# Nanobody variants against a polymerase nucleotidyl transferase domain

The target is a polymerase nucleotidyl transferase domain-containing protein from Bacteroidota.

Target sequence: MDKSEALRISKGYLQRVRNSDLEFSEAWLFGSFAKGNQHDNSDIDLAIVLNSNTNHTFETEVKLMVIRKGEETIIEPHAFTKEEFDFRVPIVGQILKYGIKIEI

Starting nanobody, numbered sequentially along the chain: EVQLVESGGGLVQPGGSLRLSCAASGRTSSIKSMAWYRQAPGKGRELVAGINGDGGTYYADSVKGRFTISRDNAKNTLYLQMNSLRPEDTAVYYCAATIRNFIFLRSLTPDWFSYWGQGTLVTVSS

Co-folded model of the target and the binder:
């Protein structure tokens, strides 16, 4: 699997998330697929920046995992509030530097 | 700003015990999750144990049943009780903290943590 295929899978998943009651403002591909150093067993890492009226809760984490279907089960979704999505947090710095913003 | 200082490392015989401490200072009220990592020579940092803002804990399989993570919020101190130590536990142990509350503690890379101590050396040998 390459970056283009990871993006295709991610877009389908995010469309399903958008069609649920879970609202987000931004989504980013990050990790090995965004950097181009993926292996055959690499997960698709997605950062999902929630709208300000959506809390980062247990229920939210469960919804993101349950929405995955078929080939999407290799997606590892990571929810962030807008406050958490700050470049001074090291993982967010990596996402902003090497990640690919996904337009839906 | 948060500062983390580890202590309690040292030389110990196999089968022995140590208790590591991590004193947090500064704006500690913003910290939600904390963890212990370790780094053996020539290897990357590996997650040993974590604790979230709700008191949920995680342990790597290699230390489960031997190590206990705990947190004293009144003292702003994270602890790691290490029992039944083995030579393979020899490493520099690092305290890490973040403002993110991990509802599911899972295998996390170091990039998820914003604050780090300088480490304390644990050596387990006869």
């Amino acid at each position: 699997m390459d970056k283009s295929e990871a993006l295709r899978i991610s877009k389908g998943y995010l469309q399903r998330v958008r069609n649920s009651d879970l609202e987000f403002s931004e989504a980013w591909l990050f990790g090995s697929f965004a950097k181009g150093n993926q292996h055959d067993n690499s997960d698709i890492d997605l950062a999902i920046v929630l709208n300000s009226n959506t809390n980062h809760t247990f229920e939210t984490e469960v919804k993101l995992m349950v929405i995955r279907k078929g080939e999407e089960t290799i997606i590892e979704p990571h929810a962030f509030t807008k406050e958490e999505f700050d470049f001074r947090v090291p993982i967010v710095g990596q996402i902003l530097k090497y990640g690919i913003k996904i337009e839906i | 700003e948060v500062q983390l200082v580890e202590s309690g490392g040292g030389l110990v015989q196999p089968g022995g015990s140590l208790r590591l401490s991590c004193a947090a200072s500064g704006r500690t009220s913003s910290i939600k999750s904390m963890a212990w990592y370790r780094q053996a020579p020539g290897k990357g940092r590996e997650l040993v144990a974590g604790i979230n803002g709700d008191g949920g804990t995680y342990y790597a399989d290699s230390v489960k049943g031997r190590f206990t993570i705990s947190r004293d919020n009144a003292k702003n101190t994270l602890y790691l009780q290490m029992n039944s130590l083995r030579p393979e536990d020899t490493a520099v142990y690092y305290c890490a903290a973040t403002i993110r509350n991990f509802i599911f503690l899972r295998s996390l890379t170091p990039d998820w943590f914003s604050y780090w101590g300088q480490g304390t050396l644990v050596t387990v040998s006869s």

All structures and binding effects here are computed predictions, not experimental measurements.

## CDR3 against the target's strands and helices

Mutant 1 combines F104K and W112A in CDR3 and shows a large predicted loss against the starting design. Beforehand, binder Trp112 nestles among target Phe30, His78, Phe80 and Ile91, while binder Phe104 has no consistent partner. The mutant cannot be placed reliably, so its contacts are unknown. Removing the indole from that largely hydrophobic patch is a plausible cause, but either change could contribute.

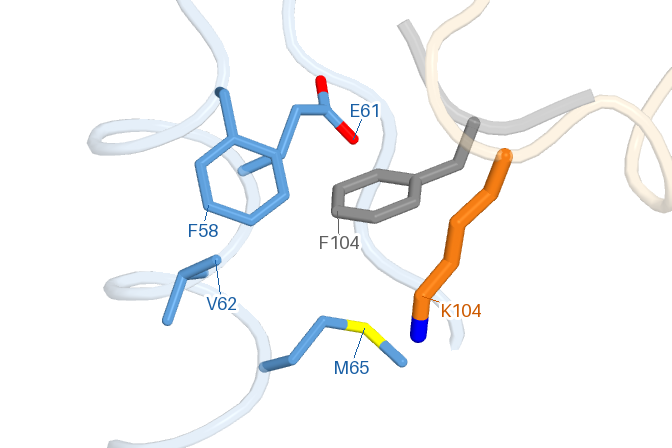
F104K laid onto the earlier design's pose, with the old side chain gray, the new one orange and target Phe58, Glu61, Val62 and Met65 blue. Here and below, any dashes link polar atoms that lie close in one sampled model; a bond that most other predictions lack is treated as absent in the text.

Mutant 2 carries R100Y in CDR3, and predicted affinity stays about the same. Binder Arg100 forms a salt bridge with target Glu84 and a hydrogen bond to the Ala79 backbone. Tyrosine instead lies against target Phe80, Glu84 and Val89 and bonds to the Glu84 backbone. Ring packing seems to replace the charge pair at about equal value. The start remains the running best.

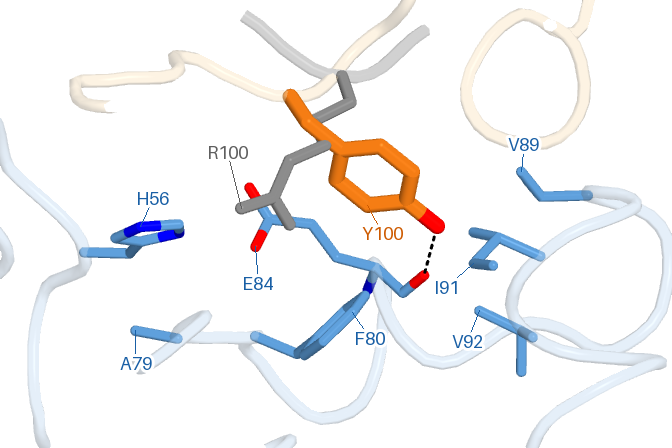
R100Y beside target Ala79, Phe80, Glu84 and Val89.

Mutant 3, with I103Y and D111Y in CDR3, outperforms the start in silico. Binder Ile103 meets target Phe58 and Glu61 on a helix, and the longer tyrosine also reaches the adjoining loop at His56 and Thr57. Binder Tyr111 retains the aspartate's packing and backbone hydrogen bond with target Ile91 but leaves Gln94. Binder Ile99 also settles against target Asp86, Arg88 and Val89. Broader coverage may explain the result, though neither change is isolated. Both enter the running best.

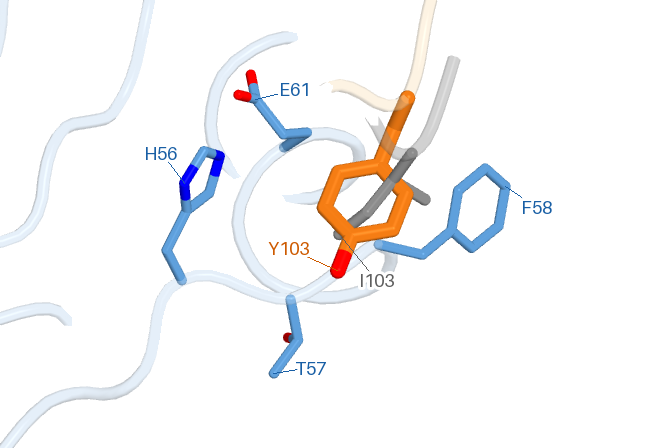
I103Y beside target His56, Thr57, Phe58 and Glu61.

Mutant 4 pairs Y111F with W112V, and predicted affinity decreases sharply. Binder Phe111 keeps the backbone bond to target Ile91 without the packing. Binder Val112 reaches only Ile91, giving up target Phe30, His78 and Phe80. Binder Ile99 also parts from target Arg88, and binder Arg100 from target His56. Valine is probably too small for the aromatic patch, although the change at 111 may share the cost. Neither is kept.

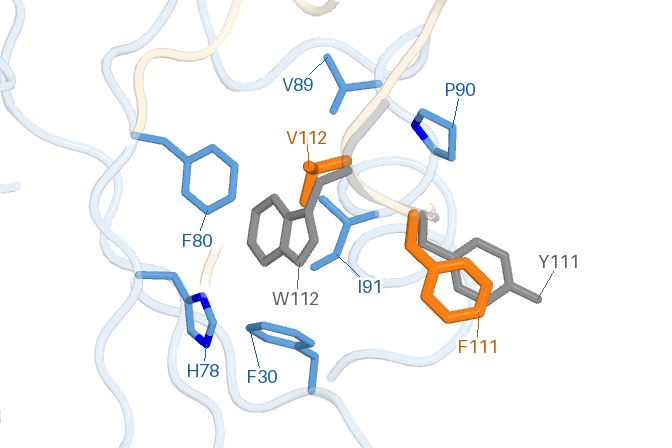
W112V and Y111F near target Phe30, His78, Phe80 and Ile91.

## The target's Arg88 loop and nearby strands

Mutant 5 introduces S30D in CDR1 and F113S in CDR3, giving a predicted loss. Binder Ser30 only grazes target Arg88, whereas aspartate forms a salt bridge with it. Binder Phe113 brushes target Pro90, and serine makes similarly faint contact with Arg88 and Pro90. These contacts do not explain the decline. The phenyl ring may support CDR3's shape, or the charge pair may not repay its loss of hydration. The running best stands.

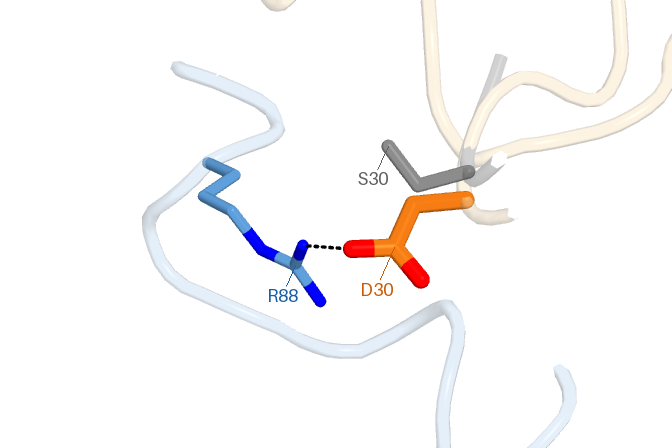
S30D next to target Arg88.

With R100H and S114R, mutant 6 performs about level with the running best in silico. In this background binder Arg100 touches target His56, Phe80 and Glu84, pairs with Glu61 and bonds to the Ala79 backbone. Histidine retains only Phe80. At CDR3 position 114, arginine trades serine's hydrogen bond to the target Arg88 backbone for packing against that residue, bringing like charges close. Binder Phe104 gains target Val62, while binder Ile99 and Asn101 shed contacts. Opposing effects may cancel, and the pair is set aside.

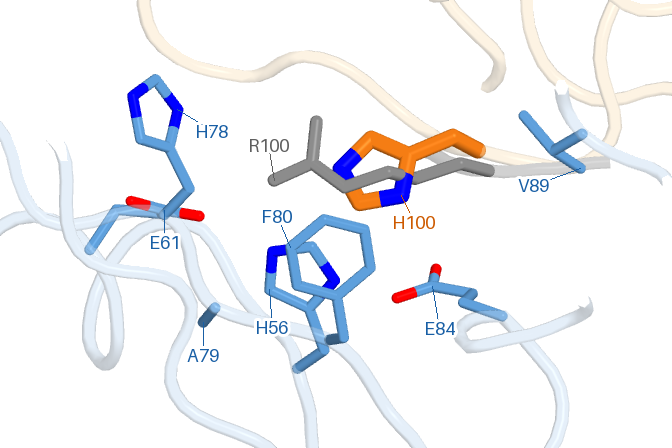
R100H among target His56, Glu61, Ala79, Phe80 and Glu84.

Mutant 7 joins R100Y to S107L, also in CDR3, and predicted affinity increases. Binder Tyr100 preserves arginine's contacts with target His56, Phe80, Glu84 and the Ala79 backbone, and a hydrogen bond to Glu61 replaces the salt bridge. Binder Ser107 scarcely reaches target His78, whereas leucine rests against Glu76 on a strand. R100Y alone is neutral in the starting design, which points toward the leucine's packing, but the backgrounds differ. Both changes carry forward.

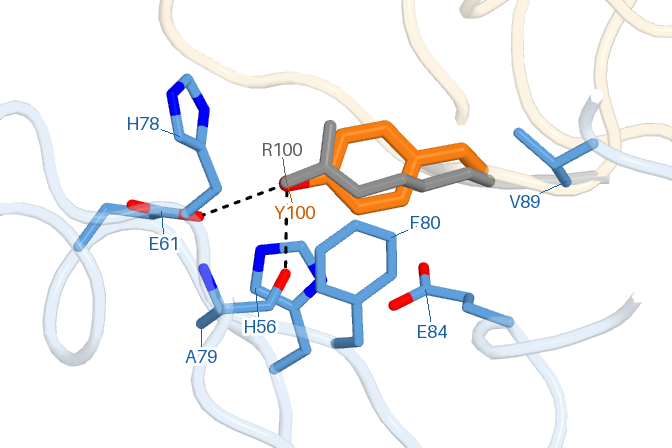
R100Y with target His56, Glu61, Ala79, Phe80 and Glu84 around it.

Mutant 8 makes the single change S114R and yields a predicted gain. Serine's bond to the target Arg88 backbone gives way to a long side chain lying along Arg88 and Pro90. Binder Tyr100 picks up target Val89, while binder Ile99 releases target Asp86. Arginine has an aliphatic stem and a flat head, and that packing surface apparently outweighs any repulsion from the target's arginine. This becomes the running best.

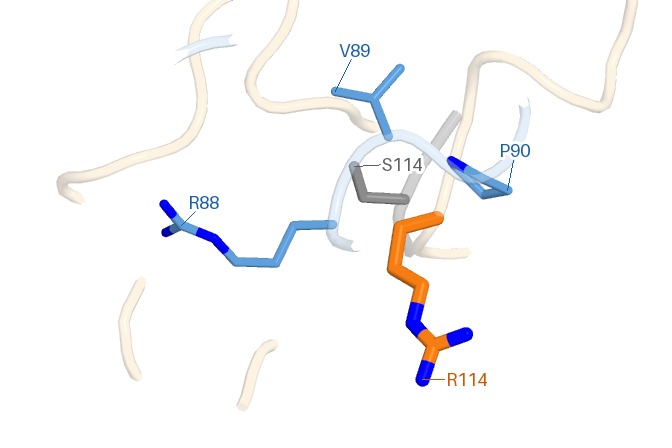
S114R alongside target Arg88, Val89 and Pro90.

## The target's Phe58 helix and the flanks of CDR3

Mutant 9, carrying I99P and Y103F in CDR3, underperforms in silico. Binder Ile99 spans target Arg88 and Val89, but proline keeps only Val89. Binder Phe103 still covers target His56, Thr57, Phe58 and Glu61, though it lacks the hydroxyl for bonding to the His56 backbone. Binder Tyr100 loses target Val89, and binder Arg114 leaves target Pro90 and nears the charge of Arg88. Proline may distort the loop, but its effect is not isolated. Neither change is adopted.

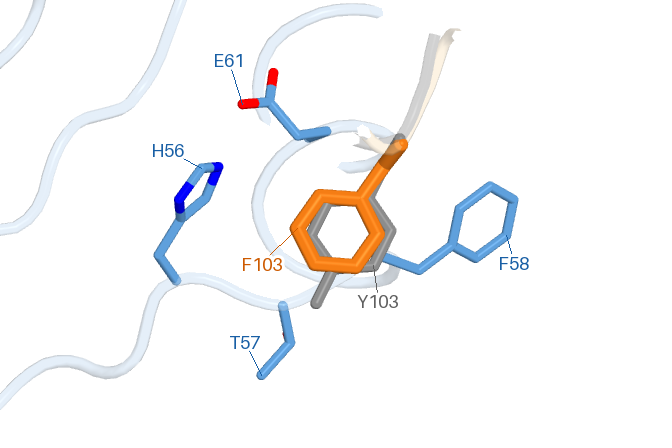
Y103F facing target His56, Thr57, Phe58 and Glu61.

Mutant 10 combines Y103F with L107R, leaving predicted affinity essentially unchanged. Binder Phe103 loses target His56 entirely, and binder Arg107 finds no lasting partner where leucine met target Glu76. Binder Ile99 and Tyr100 also lose contacts. In possible compensation, binder Arg106 forms a salt bridge with target Glu76, binder Phe104 reaches target Val62, and binder Tyr100 bonds to the target Glu84 backbone. The hydroxyl at 103 appears dispensable here. The running best is retained.

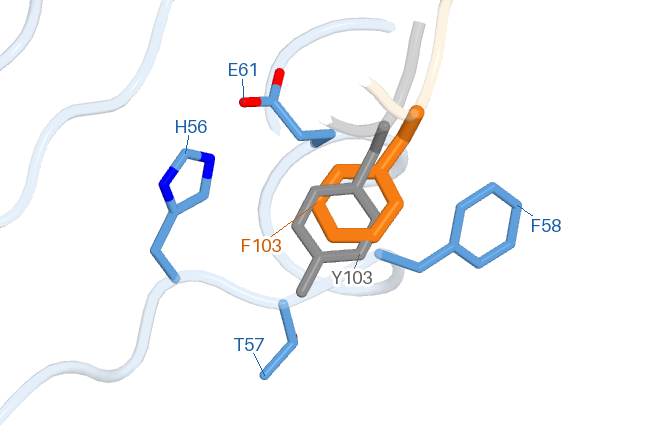
Y103F near target His56, Thr57, Phe58 and Glu61.

In mutant 11, Y103F and F113M produce a large predicted loss. The ring at binder position 103 keeps its packing but loses the bond to target His56. Methionine, like the phenylalanine it replaces, only skims target Pro90. Such small differences do not account for the outcome. Since mutant 10 tolerates Y103F, a structural role for binder Phe113 is a reasonable inference. Both changes are dropped.

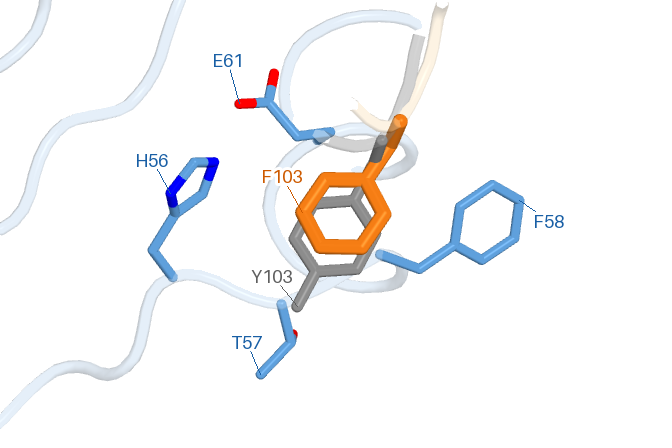
Y103F shown with target His56, Thr57, Phe58 and Glu61.

Mutant 12 has T98I and L107G in CDR3 and strongly underperforms in silico. Binder Thr98 lightly touches target Val89, while isoleucine sits against Pro90. Glycine removes the leucine's contact with target Glu76. Binder Phe104 gains target Val62, but backbone hydrogen bonds vanish between binder Asn101 and target Glu84 and between binder Tyr111 and target Ile91. Losses so far apart along CDR3 suggest that the loop shifts. The pair is not kept.

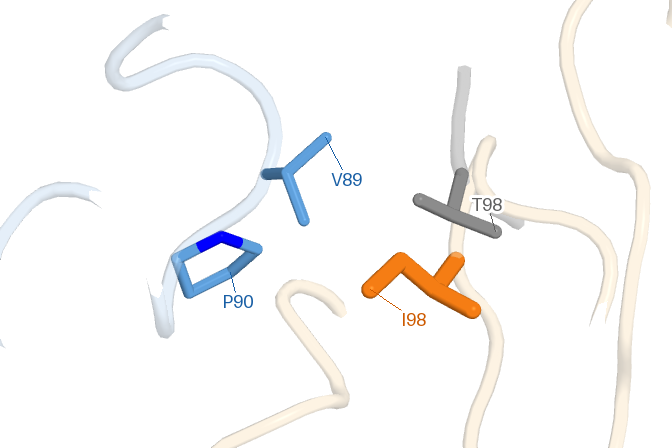
T98I beside target Val89 and Pro90.

Mutant 13 changes neighboring CDR3 residues, Y103T and F104H, and predicted affinity decreases steeply. Binder Thr103 holds target Phe58 and Glu61 but no longer reaches His56 or Thr57. Binder Phe104 leans on target Phe58 and Glu61 in the running best, whereas histidine only brushes Glu61 and Met65. Smaller, more polar side chains probably cover this helix poorly, though their separate costs are unknown. The running best stays.

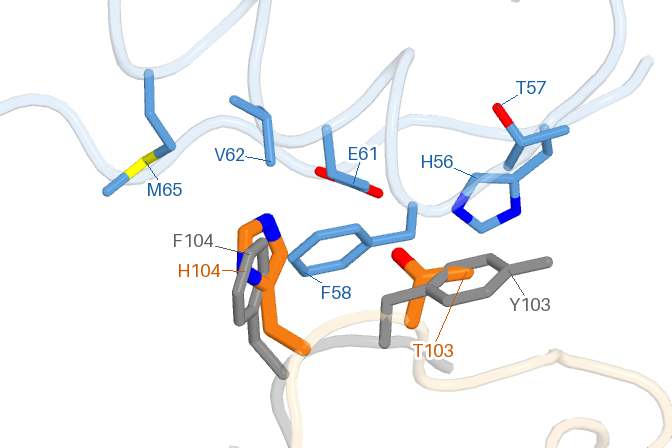
Y103T and F104H near target His56, Phe58, Glu61 and Met65.

## The target surface from Glu76 to Pro90

Mutant 14 carries F104K alone, and the result is a large predicted loss. The lysine abandons target Phe58 and Glu61 for packing and a salt bridge with Glu76. Binder Ile99 loses target Arg88 and Val89, and binder Tyr100 loses target His56 while bonding to the Glu84 backbone. Binder Arg114 pairs with target Asp86 but approaches the like charge of Arg88. The new salt bridges apparently cannot replace aromatic packing at the helix, and the binder keeps Phe104.

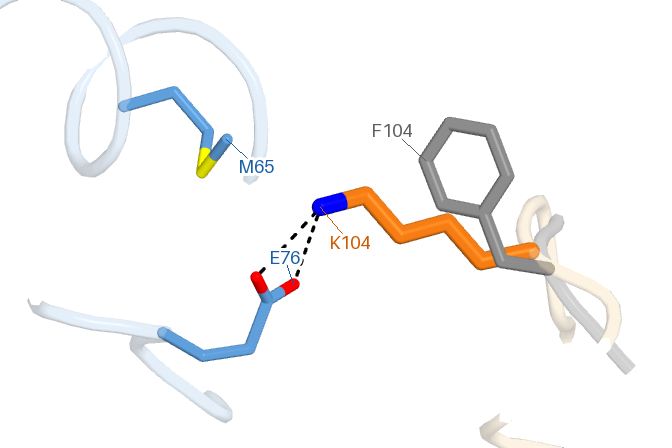
F104K with target Met65 and Glu76, the old binder laid onto the new pose.

Mutant 15, combining Y100W and F113L, underperforms by a wide margin in silico. In the running best, binder Tyr100 fits among target His56, Phe80, Glu84 and Val89 and bonds to Glu61 and the Ala79 backbone, while binder Phe113 grazes target Pro90. No dependable binding geometry emerges for the mutant. Tryptophan may be too bulky, or losing Phe113 may unsettle the loop. Neither change carries forward.

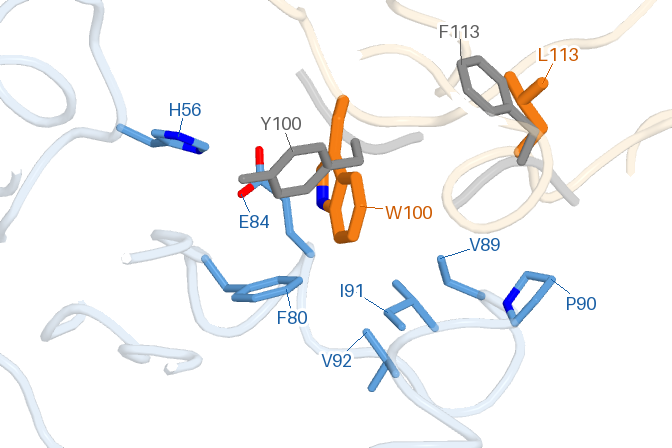
Y100W and F113L with target His56, Phe80, Glu84, Val89 and Pro90.

Mutant 16 isolates L107G, and predicted affinity decreases. Lacking a side chain, glycine loses the leucine's contact with target Glu76. Binder Arg106 takes up packing and a salt bridge there. That bridge also appears in the neutral mutant 10, so glycine's flexibility may add a cost beyond the missing contact. The decline is milder than in mutant 12, suggesting that T98I contributes there. Leucine stays.

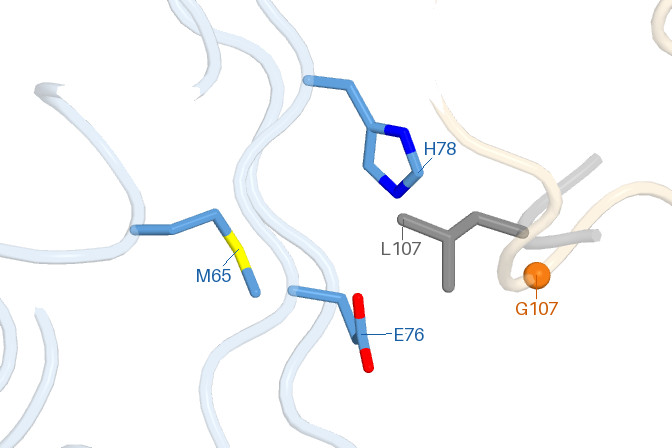
L107G near target Met65, Glu76 and His78.

Mutant 17 brings together I99H and R114L, for a large predicted loss. Binder position 99 moves from target Arg88 and Val89 to the acidic Glu84 and Asp86. Binder Leu114 keeps target Arg88 but exchanges Pro90 for Val89, which binder Tyr100 no longer touches. CDR3 seems to fit this target loop less well, though neither change can be singled out. The running best is unchanged.

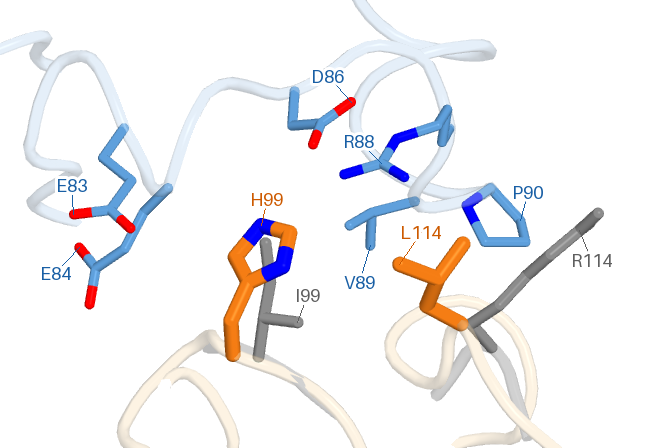
I99H and R114L beside target Glu84, Asp86, Arg88, Val89 and Pro90.

## The whole interface

The best design overall is mutant 8, which carries R100Y, I103Y, S107L, D111Y and S114R. It shows a large predicted gain over the start, and its interface is modelled with confidence.

Final nanobody: EVQLVESGGGLVQPGGSLRLSCAASGRTSSIKSMAWYRQAPGKGRELVAGINGDGGTYYADSVKGRFTISRDNAKNTLYLQMNSLRPEDTAVYYCAATIYNFYFLRLLTPYWFRYWGQGTLVTVSS

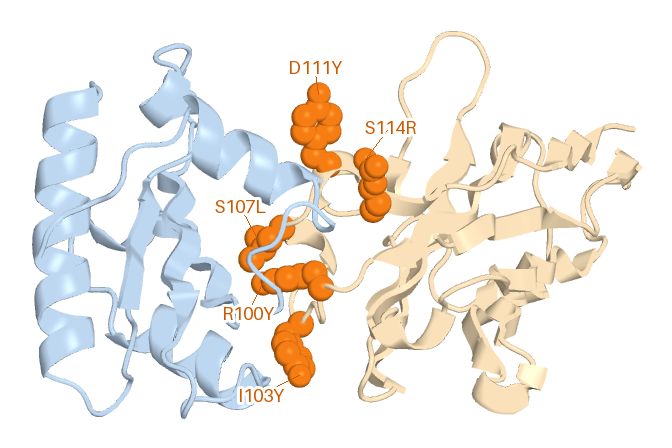
The final complex, with the target pale blue, the binder pale orange and side chains that differ from the start as orange spheres.

The predictions favor an aromatic-rich CDR3. Binder Trp112 covers the patch formed by target Phe30, His78, Phe80 and Ile91, beside a backbone hydrogen bond from binder Tyr111 to target Ile91. Rings at binder positions 103 and 104 cover the target's Phe58 helix, with the clearest evidence for Phe104. Binder Tyr100 combines packing with hydrogen bonds, although arginine does about as well in the starting design.

Around this core, the predictions favor binder Leu107 against target Glu76, binder Arg114 along target Arg88 and Pro90, and binder Ile99 against target Arg88 and Val89. They also favor keeping binder Phe113 despite its slight contact. The evidence for positions 99, 103, 111, 112 and 113 comes only from paired changes.

They disfavor shrinking Trp112, placing lysine at 104 or glycine at 107, and giving up aromatic side chains even where a new salt bridge appears. For this target, predicted affinity appears to depend more on well-fitted packing and an intact CDR3 shape than on added charge pairs.